# Fitting an antibody to a DUF2250 protein

The site on this DUF2250 domain-containing protein from Thermodesulfobacterium posed a problem of mixed chemistry. Aromatic rings, which suit close nonpolar contact, lay among acidic and basic side chains, which are costly to bury without polar partners.

Target: MSKTSLPWEKLDHKDWEILKDLYKDGADCAKFIARRFGWDLKETIEKLKKLEKEKFLKRVKGRFAIIRGKLKHMNHTYYEVTREVKLYFRRSKYSFKRS

Starting antibody Fv: VH: QVQLVESGPALVKPTQTLTLTCSFSGFSLTTGSITISWIRQPPGKALEWLALIWSNDYKLYSSSLKTRLTISKDTSKSQVVLTMTNMDPVDTATYYCARKLNEEYQPTTAFGLWGRGTLVTVSS VL: QPVLTQPPSASGTPGQRVTISCSGSSSNIGDYIVSWYQQVPGTAPKLLIYGNDERLSGVPDRFSGSKSATSASLAISGLQSEDEADYYCAAAPITPSGFTVFGGGTKLTVL

Modelled complex:
Amino acid sequence: MSKTSLPWEKLDHKDWEILKDLYKDGADCAKFIARRFGWDLKETIEKLKKLEKEKFLKRVKGRFAIIRGKLKHMNHTYYEVTREVKLYFRRSKYSFKRS
Amino acid sequence: QVQLVESGPALVKPTQTLTLTCSFSGFSLTTGSITISWIRQPPGKALEWLALIWSNDYKLYSSSLKTRLTISKDTSKSQVVLTMTNMDPVDTATYYCARKLNEEYQPTTAFGLWGRGTLVTVSS
Amino acid sequence: QPVLTQPPSASGTPGQRVTISCSGSSSNIGDYIVSWYQQVPGTAPKLLIYGNDERLSGVPDRFSGSKSATSASLAISGLQSEDEADYYCAAAPITPSGFTVFGGGTKLTVL
């Protein structure tokens, strides 16, 4: 897998917790992420915008979406991990043979 | 070019507080993903991870030792400091500082850069 | 946190292949990234394998790593006398914010 498309070196510990949470449990919005971790909402919003800008996250599109098993009207911006992030986390389960 | 050097006392008495300094060069602790860790090794025994500190000052400690450890940094001096309270003879060890391998395009969890270590003996 | 178990010793003769195992308590090593270190007595540990199976630049290709859900292995093929050392596995969460756990180490003797 190519590793050169994302600036992984710029992520801090909270960024990594967001990516892990969204990878494991699916898309969510800033309000619920901040509530779940006990973080400041404004800081969480800014981190999600940064992660989207850097292509770690993408917005869930549409007027309605299934969010963590519930059909939601898209009143909030919901984010999900990108394909590159999914591939990164899968590495913990397997050995890769490619350099 | 990139280097870590541990410094501190070679001998401490039981109950004293140990202070160790990791002086680093060839990189700056200003990038969000860079961490410095402390790892110790008692003579003839296994490696034991103690603590880490991130460039943004986030800290994590070994759960068994967390009440005795404090880690801090001074980015202007290129130093990371570990303090360990209430030293005991079982804490006799070589203490290393280490940085995780920093690949150009992804972080890793492995320690690619180690200091030479400093032996601390705890004895009356 | 997992507890990592390694055999306390291993041995082989020059030219042979030796495998050193690293297994996690409660079979949870599958959620962690494994690395391997060589330590010659009196020196700091040296990284050999990171990311479960990636060889650090400059490490001979006779060293290889692998990982399954429950264990990891370091293999040394074409064993040489200079391979006599202590070998440690380590496991960490895939996120760099986490702790690291070291195995108890394996003393490799070249006969």

All structures and binding effects here were computed, and nothing was measured in a laboratory. Numbering runs sequentially along each chain. Antibody residues are labelled heavy or light, and all others belong to the target.

Initially, heavy Ser33 hydrogen-bonded to target Glu9, while heavy Trp54, Asn56 and Tyr58 gathered around His13. Heavy Pro107 and light CDR3 met the aromatic group of Trp8, Trp16, Tyr88 and Phe89. Each trial mutated the baseline, meaning the best design so far.

## The aromatic patch and its rim

Light P96V gave a poorer predicted binder. The proline, in CDR3, had rested against target Trp16, and the variant could not be placed reliably. Proline's ring may have both shaped the loop and suited the flat indole.

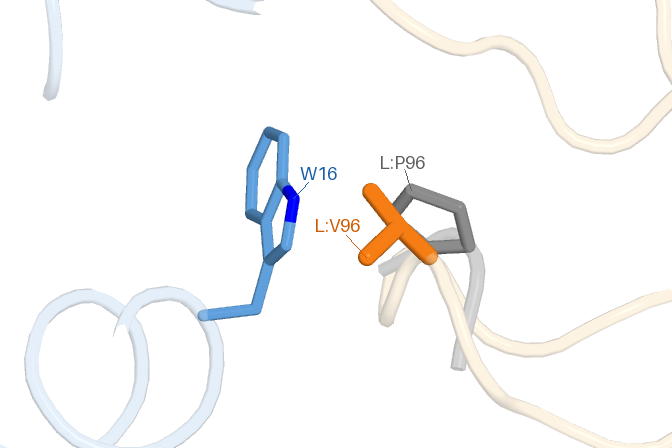
Light P96V overlaid on the earlier pose near target Trp16, with the old side chain gray, the new one orange and target residues blue. Throughout, dashed lines are the polar contacts of just the one model drawn; the description keeps to bonds found in a majority of the models.

Heavy Y58K with light D53V/I94E was a far poorer predicted binder, with no dependable pose. Light Asp53 had made no lasting contact, but heavy Tyr58 had touched target His13, and light Ile94 had lain against Tyr88 and Phe89. Putting charges at both ring contacts was plausibly costly.

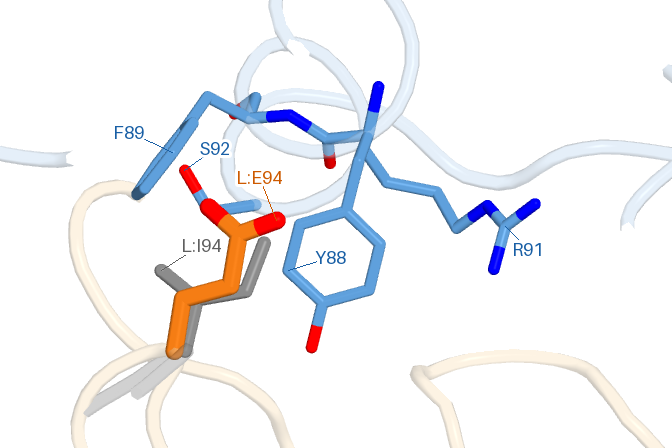
Light I94E overlaid on the earlier pose, with target Tyr88, Phe89, Arg91 and Ser92.

Heavy Q106R with light G30T/D31I also made a poorer predicted binder. Heavy Gln106 had only grazed target Trp8 and Arg91, and the light CDR1 pair Ser92 and Lys93. The variant's placement was uncertain, and such faint contacts did not explain the decline.

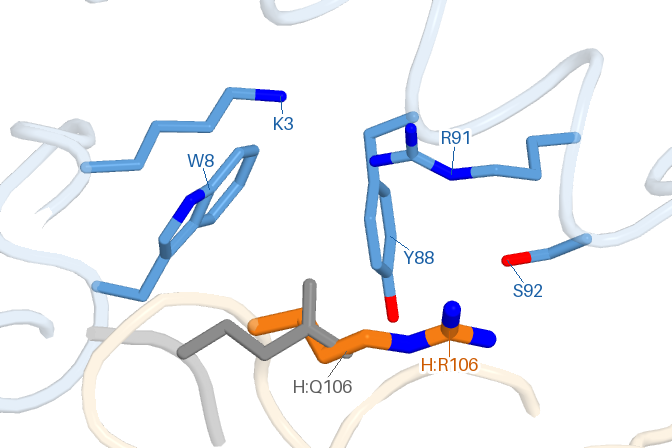
Heavy Q106R with target Lys3, Trp8, Tyr88, Arg91 and Ser92.

Heavy G32V/P107W with light T95Q left predicted binding about the same. The pose shifted: heavy Trp107 met target Tyr88 instead of Trp8 and Trp16, light Gln95 kept Trp16 but lost Lys20 and Phe89, and heavy Val32 had no stable partner. New heavy CDR2 contacts with Glu9 perhaps offset the losses. The baseline stayed.

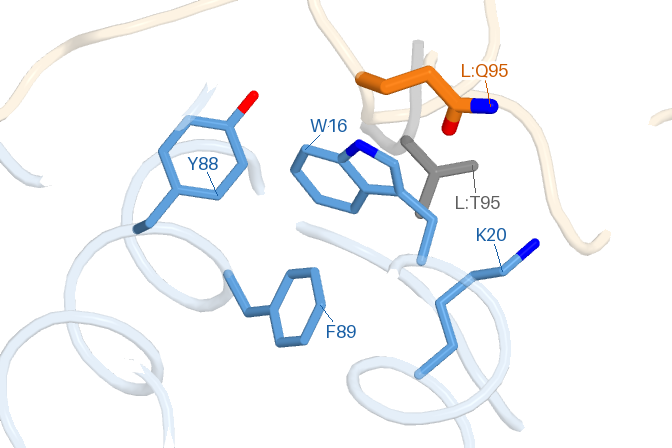
Light T95Q with target Trp16, Lys20, Tyr88 and Phe89.

Heavy Q106K with light N52D/S97I produced a better predicted binder and became the baseline. Light Ser97 had reached only target His13, whereas the larger, nonpolar isoleucine also covered Trp16 and Glu17. Heavy Lys106 skimmed Trp8 and Glu9, and light Asp52 made no persistent contact. The added coverage was a plausible cause, though not isolated.

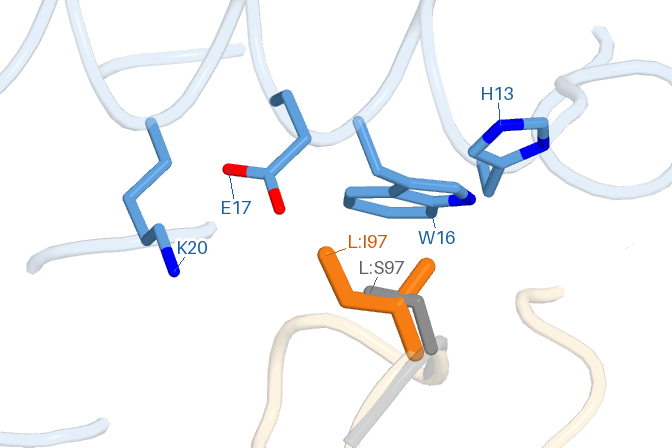
Light S97I with target His13, Trp16, Glu17 and Lys20.

## The stretch from target Glu9 to His13

Heavy Y58F alone yielded a far poorer predicted binder. The CDR2 tyrosine had leaned on target His13, and without its hydroxyl no trustworthy pose emerged. This suggested that the polar tip mattered, although no hydrogen bond from it had been identified.

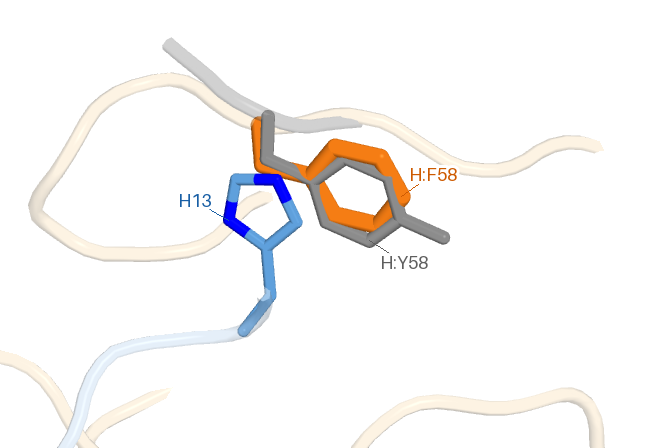
Heavy Y58F beside target His13.

With heavy E104K, the antibody became a better predicted binder, and the mutation was kept. Both side chains at this CDR3 position only brushed target Glu9. Replacing a negative charge with a positive one probably eased repulsion, which can act without close contact.

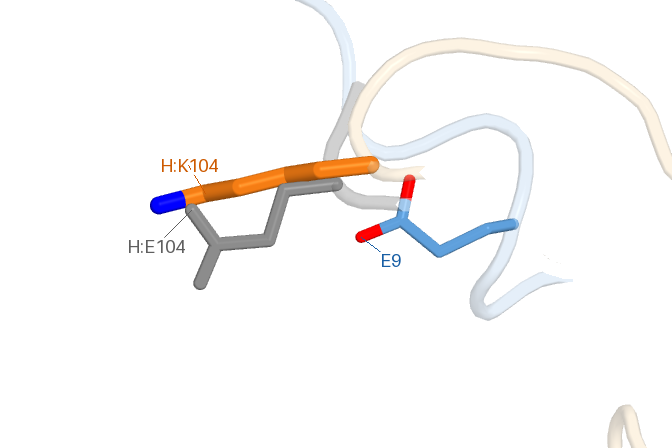
Heavy E104K beside target Glu9.

Heavy N56D/E103V with light T95P was a better predicted binder, and all three were carried forward. Heavy Asn56 had hydrogen-bonded to target Asp12 and His13; aspartate bonded to the His13 backbone, despite sitting near Asp12's like charge. Heavy Val103 removed another acid near Glu9, possibly easing repulsion further. Light Pro95 preserved threonine's contacts with Trp16, Lys20 and Phe89, though light Ile94 lost its backbone bond to Tyr88.

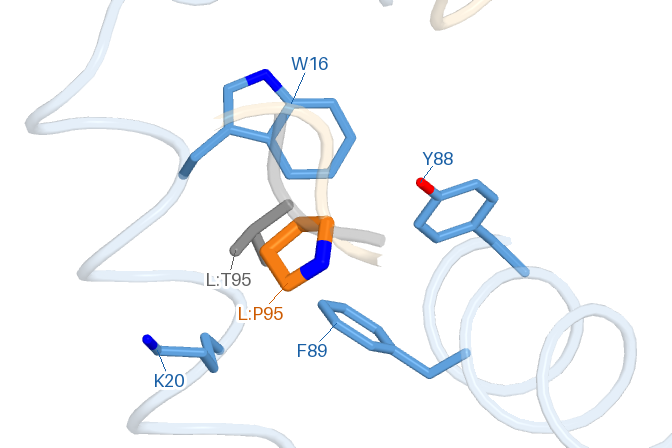
Light T95P with target Trp16, Lys20, Tyr88 and Phe89.

Heavy S33Y/Y58N with light P96Q resulted in a far poorer predicted binder that lacked a credible pose. Heavy Ser33, in CDR1, had bonded to the target's Glu9 backbone and touched Lys10, where tyrosine may have been too bulky. The other mutations removed rings from His13 and Trp16, so the cause could not be separated.

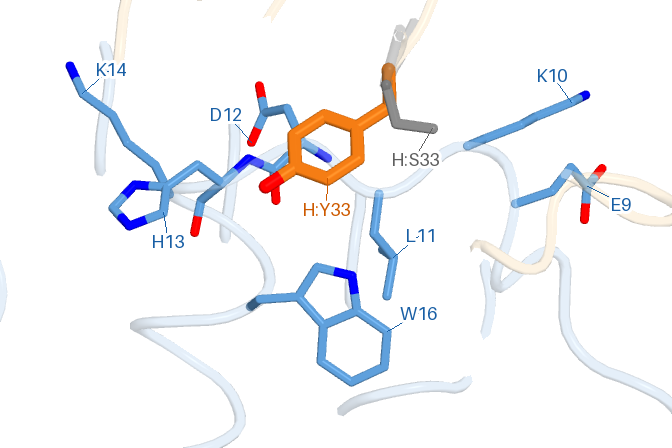
Heavy S33Y overlaid on the earlier pose, with target Glu9 through Lys14 and Trp16.

Heavy D56N/Y105G with light I97S was likewise a far poorer predicted binder. Heavy Asn56 bonded to target Asp12 instead of the His13 backbone. Heavy Gly105 kept tyrosine's backbone bond to Glu9 but lost its contact with Ser5, and light Ser97 left Trp16 and scarcely reached His13 or Glu17. Lost side-chain coverage may have outweighed the relief of charge repulsion.

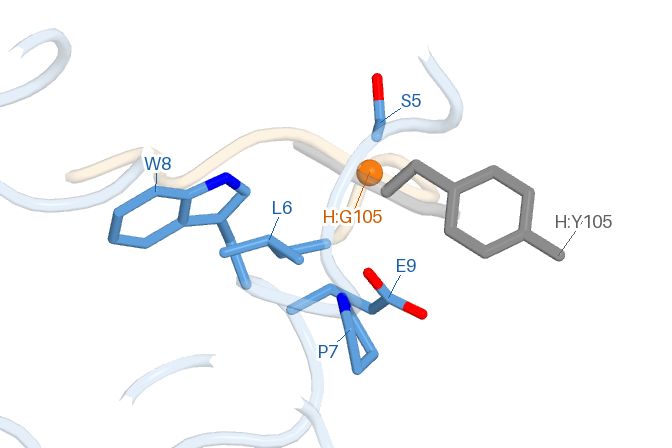
Heavy Y105G with target Ser5, Leu6, Pro7, Trp8 and Glu9.

Heavy N102L was neither a better nor a poorer predicted binder, and was not retained. Asparagine had lain against target Glu9, while leucine made only glancing contact, suggesting that the asparagine contributed little.

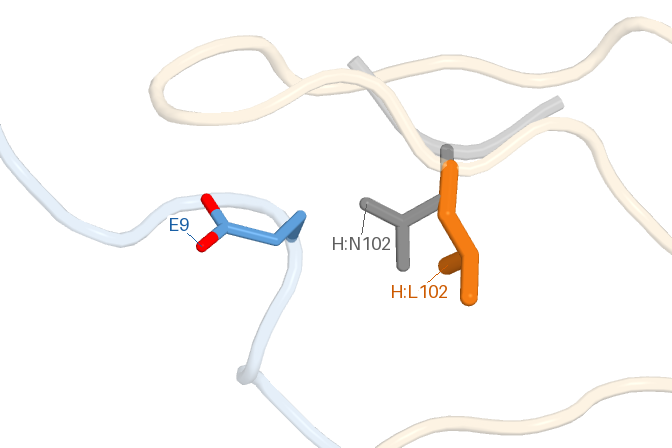
Heavy N102L beside target Glu9.

## Around target His13 and Trp16

Heavy Y58L with light D31E/I97R made a far poorer predicted binder. Heavy Leu58 still touched target His13, and light Glu31 stayed peripheral. Light Arg97, however, gave up isoleucine's hold on His13, Trp16 and Glu17, forming no salt bridge despite that acid. Light Pro95 also lost Lys20 and Phe89. Losing either the isoleucine or the tyrosine could have contributed.

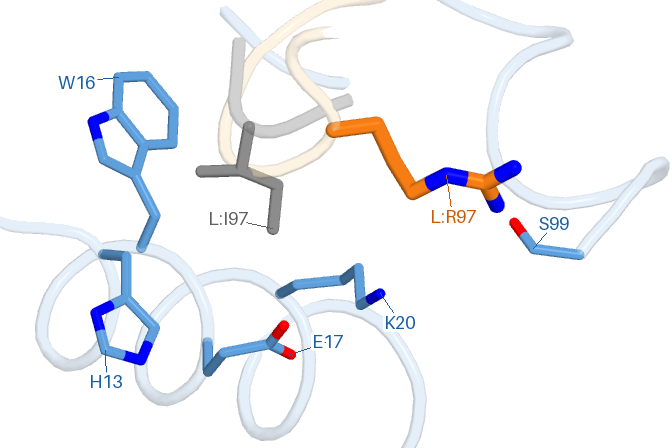
Light I97R with target His13, Trp16, Glu17, Lys20 and Ser99.

Heavy W54Y on its own gave a poorer predicted binder. The CDR2 tryptophan had spanned target Asp12, His13 and Trp16, but tyrosine reached only His13. The smaller ring apparently could not cover the same surface.

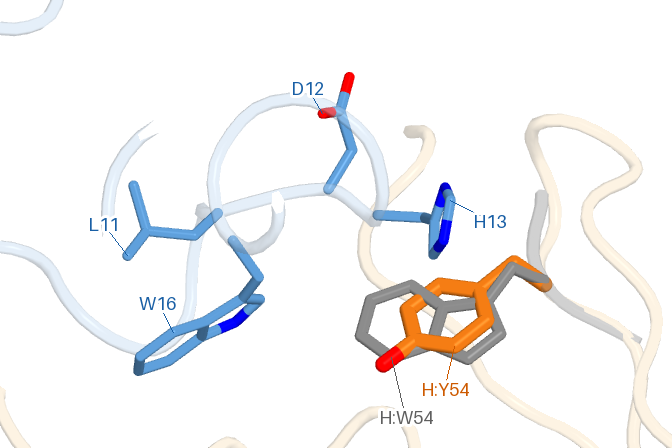
Heavy W54Y with target Leu11, Asp12, His13 and Trp16.

Heavy S33G/D56M/Y58F was another poorer predicted binder. Heavy Gly33 lost serine's hydrogen bond to the target's Glu9 backbone, and heavy Met56 touched Asp12 without bonding to His13. Heavy Phe58 stayed against His13. Each mutation removed a polar group, which probably suited this polar stretch badly.

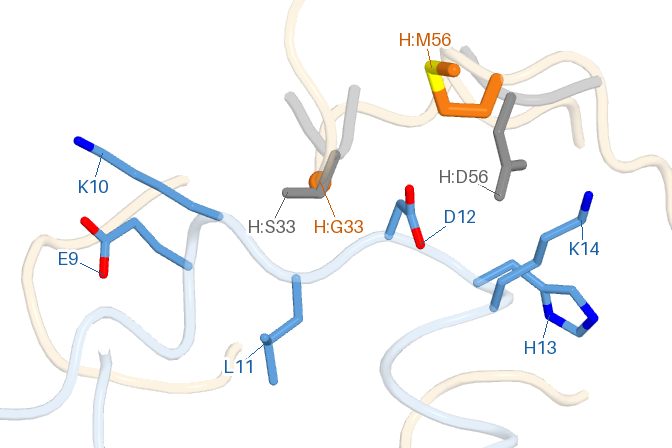
Heavy S33G/D56M with target Glu9, Lys10, Leu11, Asp12, His13 and Lys14.

## Target Tyr88 and the basic tail

Heavy V103P/Y105E with light I94F proved a poorer predicted binder. Light Phe94 added target Trp16 to isoleucine's contacts, and heavy Pro103 reached Trp8. Heavy Glu105 made a backbone bond to Arg91 but surrendered tyrosine's contacts with Ser5 and Glu9. Losing that tyrosine and returning an acid to this loop may have outweighed the gains.

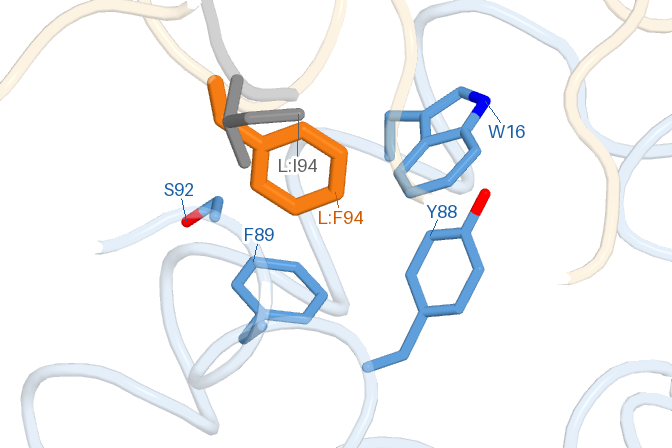
Light I94F with target Trp16, Tyr88, Phe89 and Ser92.

Heavy N102K with light Y32D/I94P gave a better predicted binder and became the baseline. The pose shifted. Light Tyr32 had lacked a stable partner, but aspartate formed a salt bridge with target Arg98, while light Asp31 paired with Lys93. Heavy Lys102 kept the contact with Glu9, now with an opposite charge. Light Pro94 retained Ser92 but released Tyr88 and Phe89, and light Ile97 moved from Trp16 to the tail. Charge pairing plausibly paid for these losses, though no mutation was tested alone.

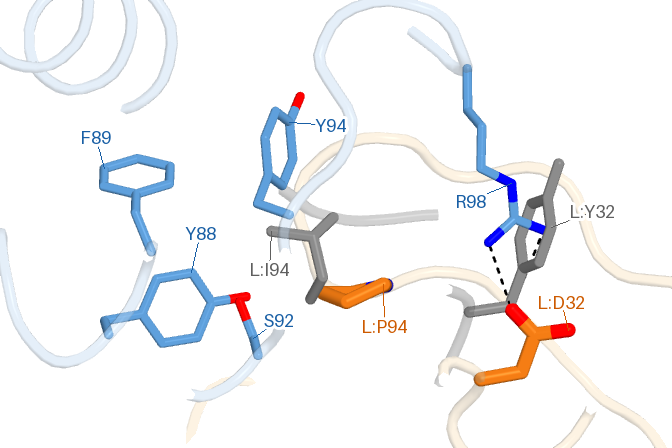
Light I94P/Y32D with target Tyr88, Phe89, Ser92, Tyr94 and Arg98.

## What the target asks of a binder

The best design combined heavy N56D/N102K/E103V/E104K/Q106K with light Y32D/N52D/I94P/T95P/S97I. It was a far better predicted binder than the starting antibody, and its interface was modelled with confidence.

Final antibody Fv: VH: QVQLVESGPALVKPTQTLTLTCSFSGFSLTTGSITISWIRQPPGKALEWLALIWSDDYKLYSSSLKTRLTISKDTSKSQVVLTMTNMDPVDTATYYCARKLKVKYKPTTAFGLWGRGTLVTVSS VL: QPVLTQPPSASGTPGQRVTISCSGSSSNIGDDIVSWYQQVPGTAPKLLIYGDDERLSGVPDRFSGSKSATSASLAISGLQSEDEADYYCAAAPPPPIGFTVFGGGTKLTVL

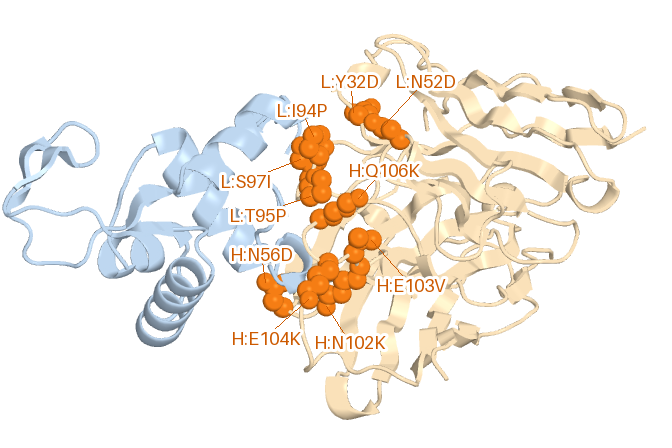
The whole final complex, with the target pale blue, the antibody pale orange and side chains that differ from the start as orange spheres.

Around target Asp12 and His13, the predictions favored tryptophan at heavy 54 and tyrosine at heavy 58, supported by small hydrogen-bonding residues, heavy Ser33 and Asp56. Against Trp16 they favored compact rings: heavy Pro107 and light Pro95 and Pro96. Heavy Tyr105 covered the target's N-terminal end, and nonpolar light Ile97 finished against Tyr94, Arg98 and Ser99.

The preferred charges mirrored the target's, with lysines in heavy CDR3 near Glu9 and aspartates at light 31 and 32 facing Lys93 and Arg98. Of these charge changes, only heavy E104K was isolated.

Single mutations argued against shrinking heavy Trp54, removing the hydroxyl of heavy Tyr58 or putting valine in place of light Pro96. Combined mutations warned more tentatively against replacing heavy Ser33 or Tyr105, and against placing charged side chains in light CDR3 beside the target's rings.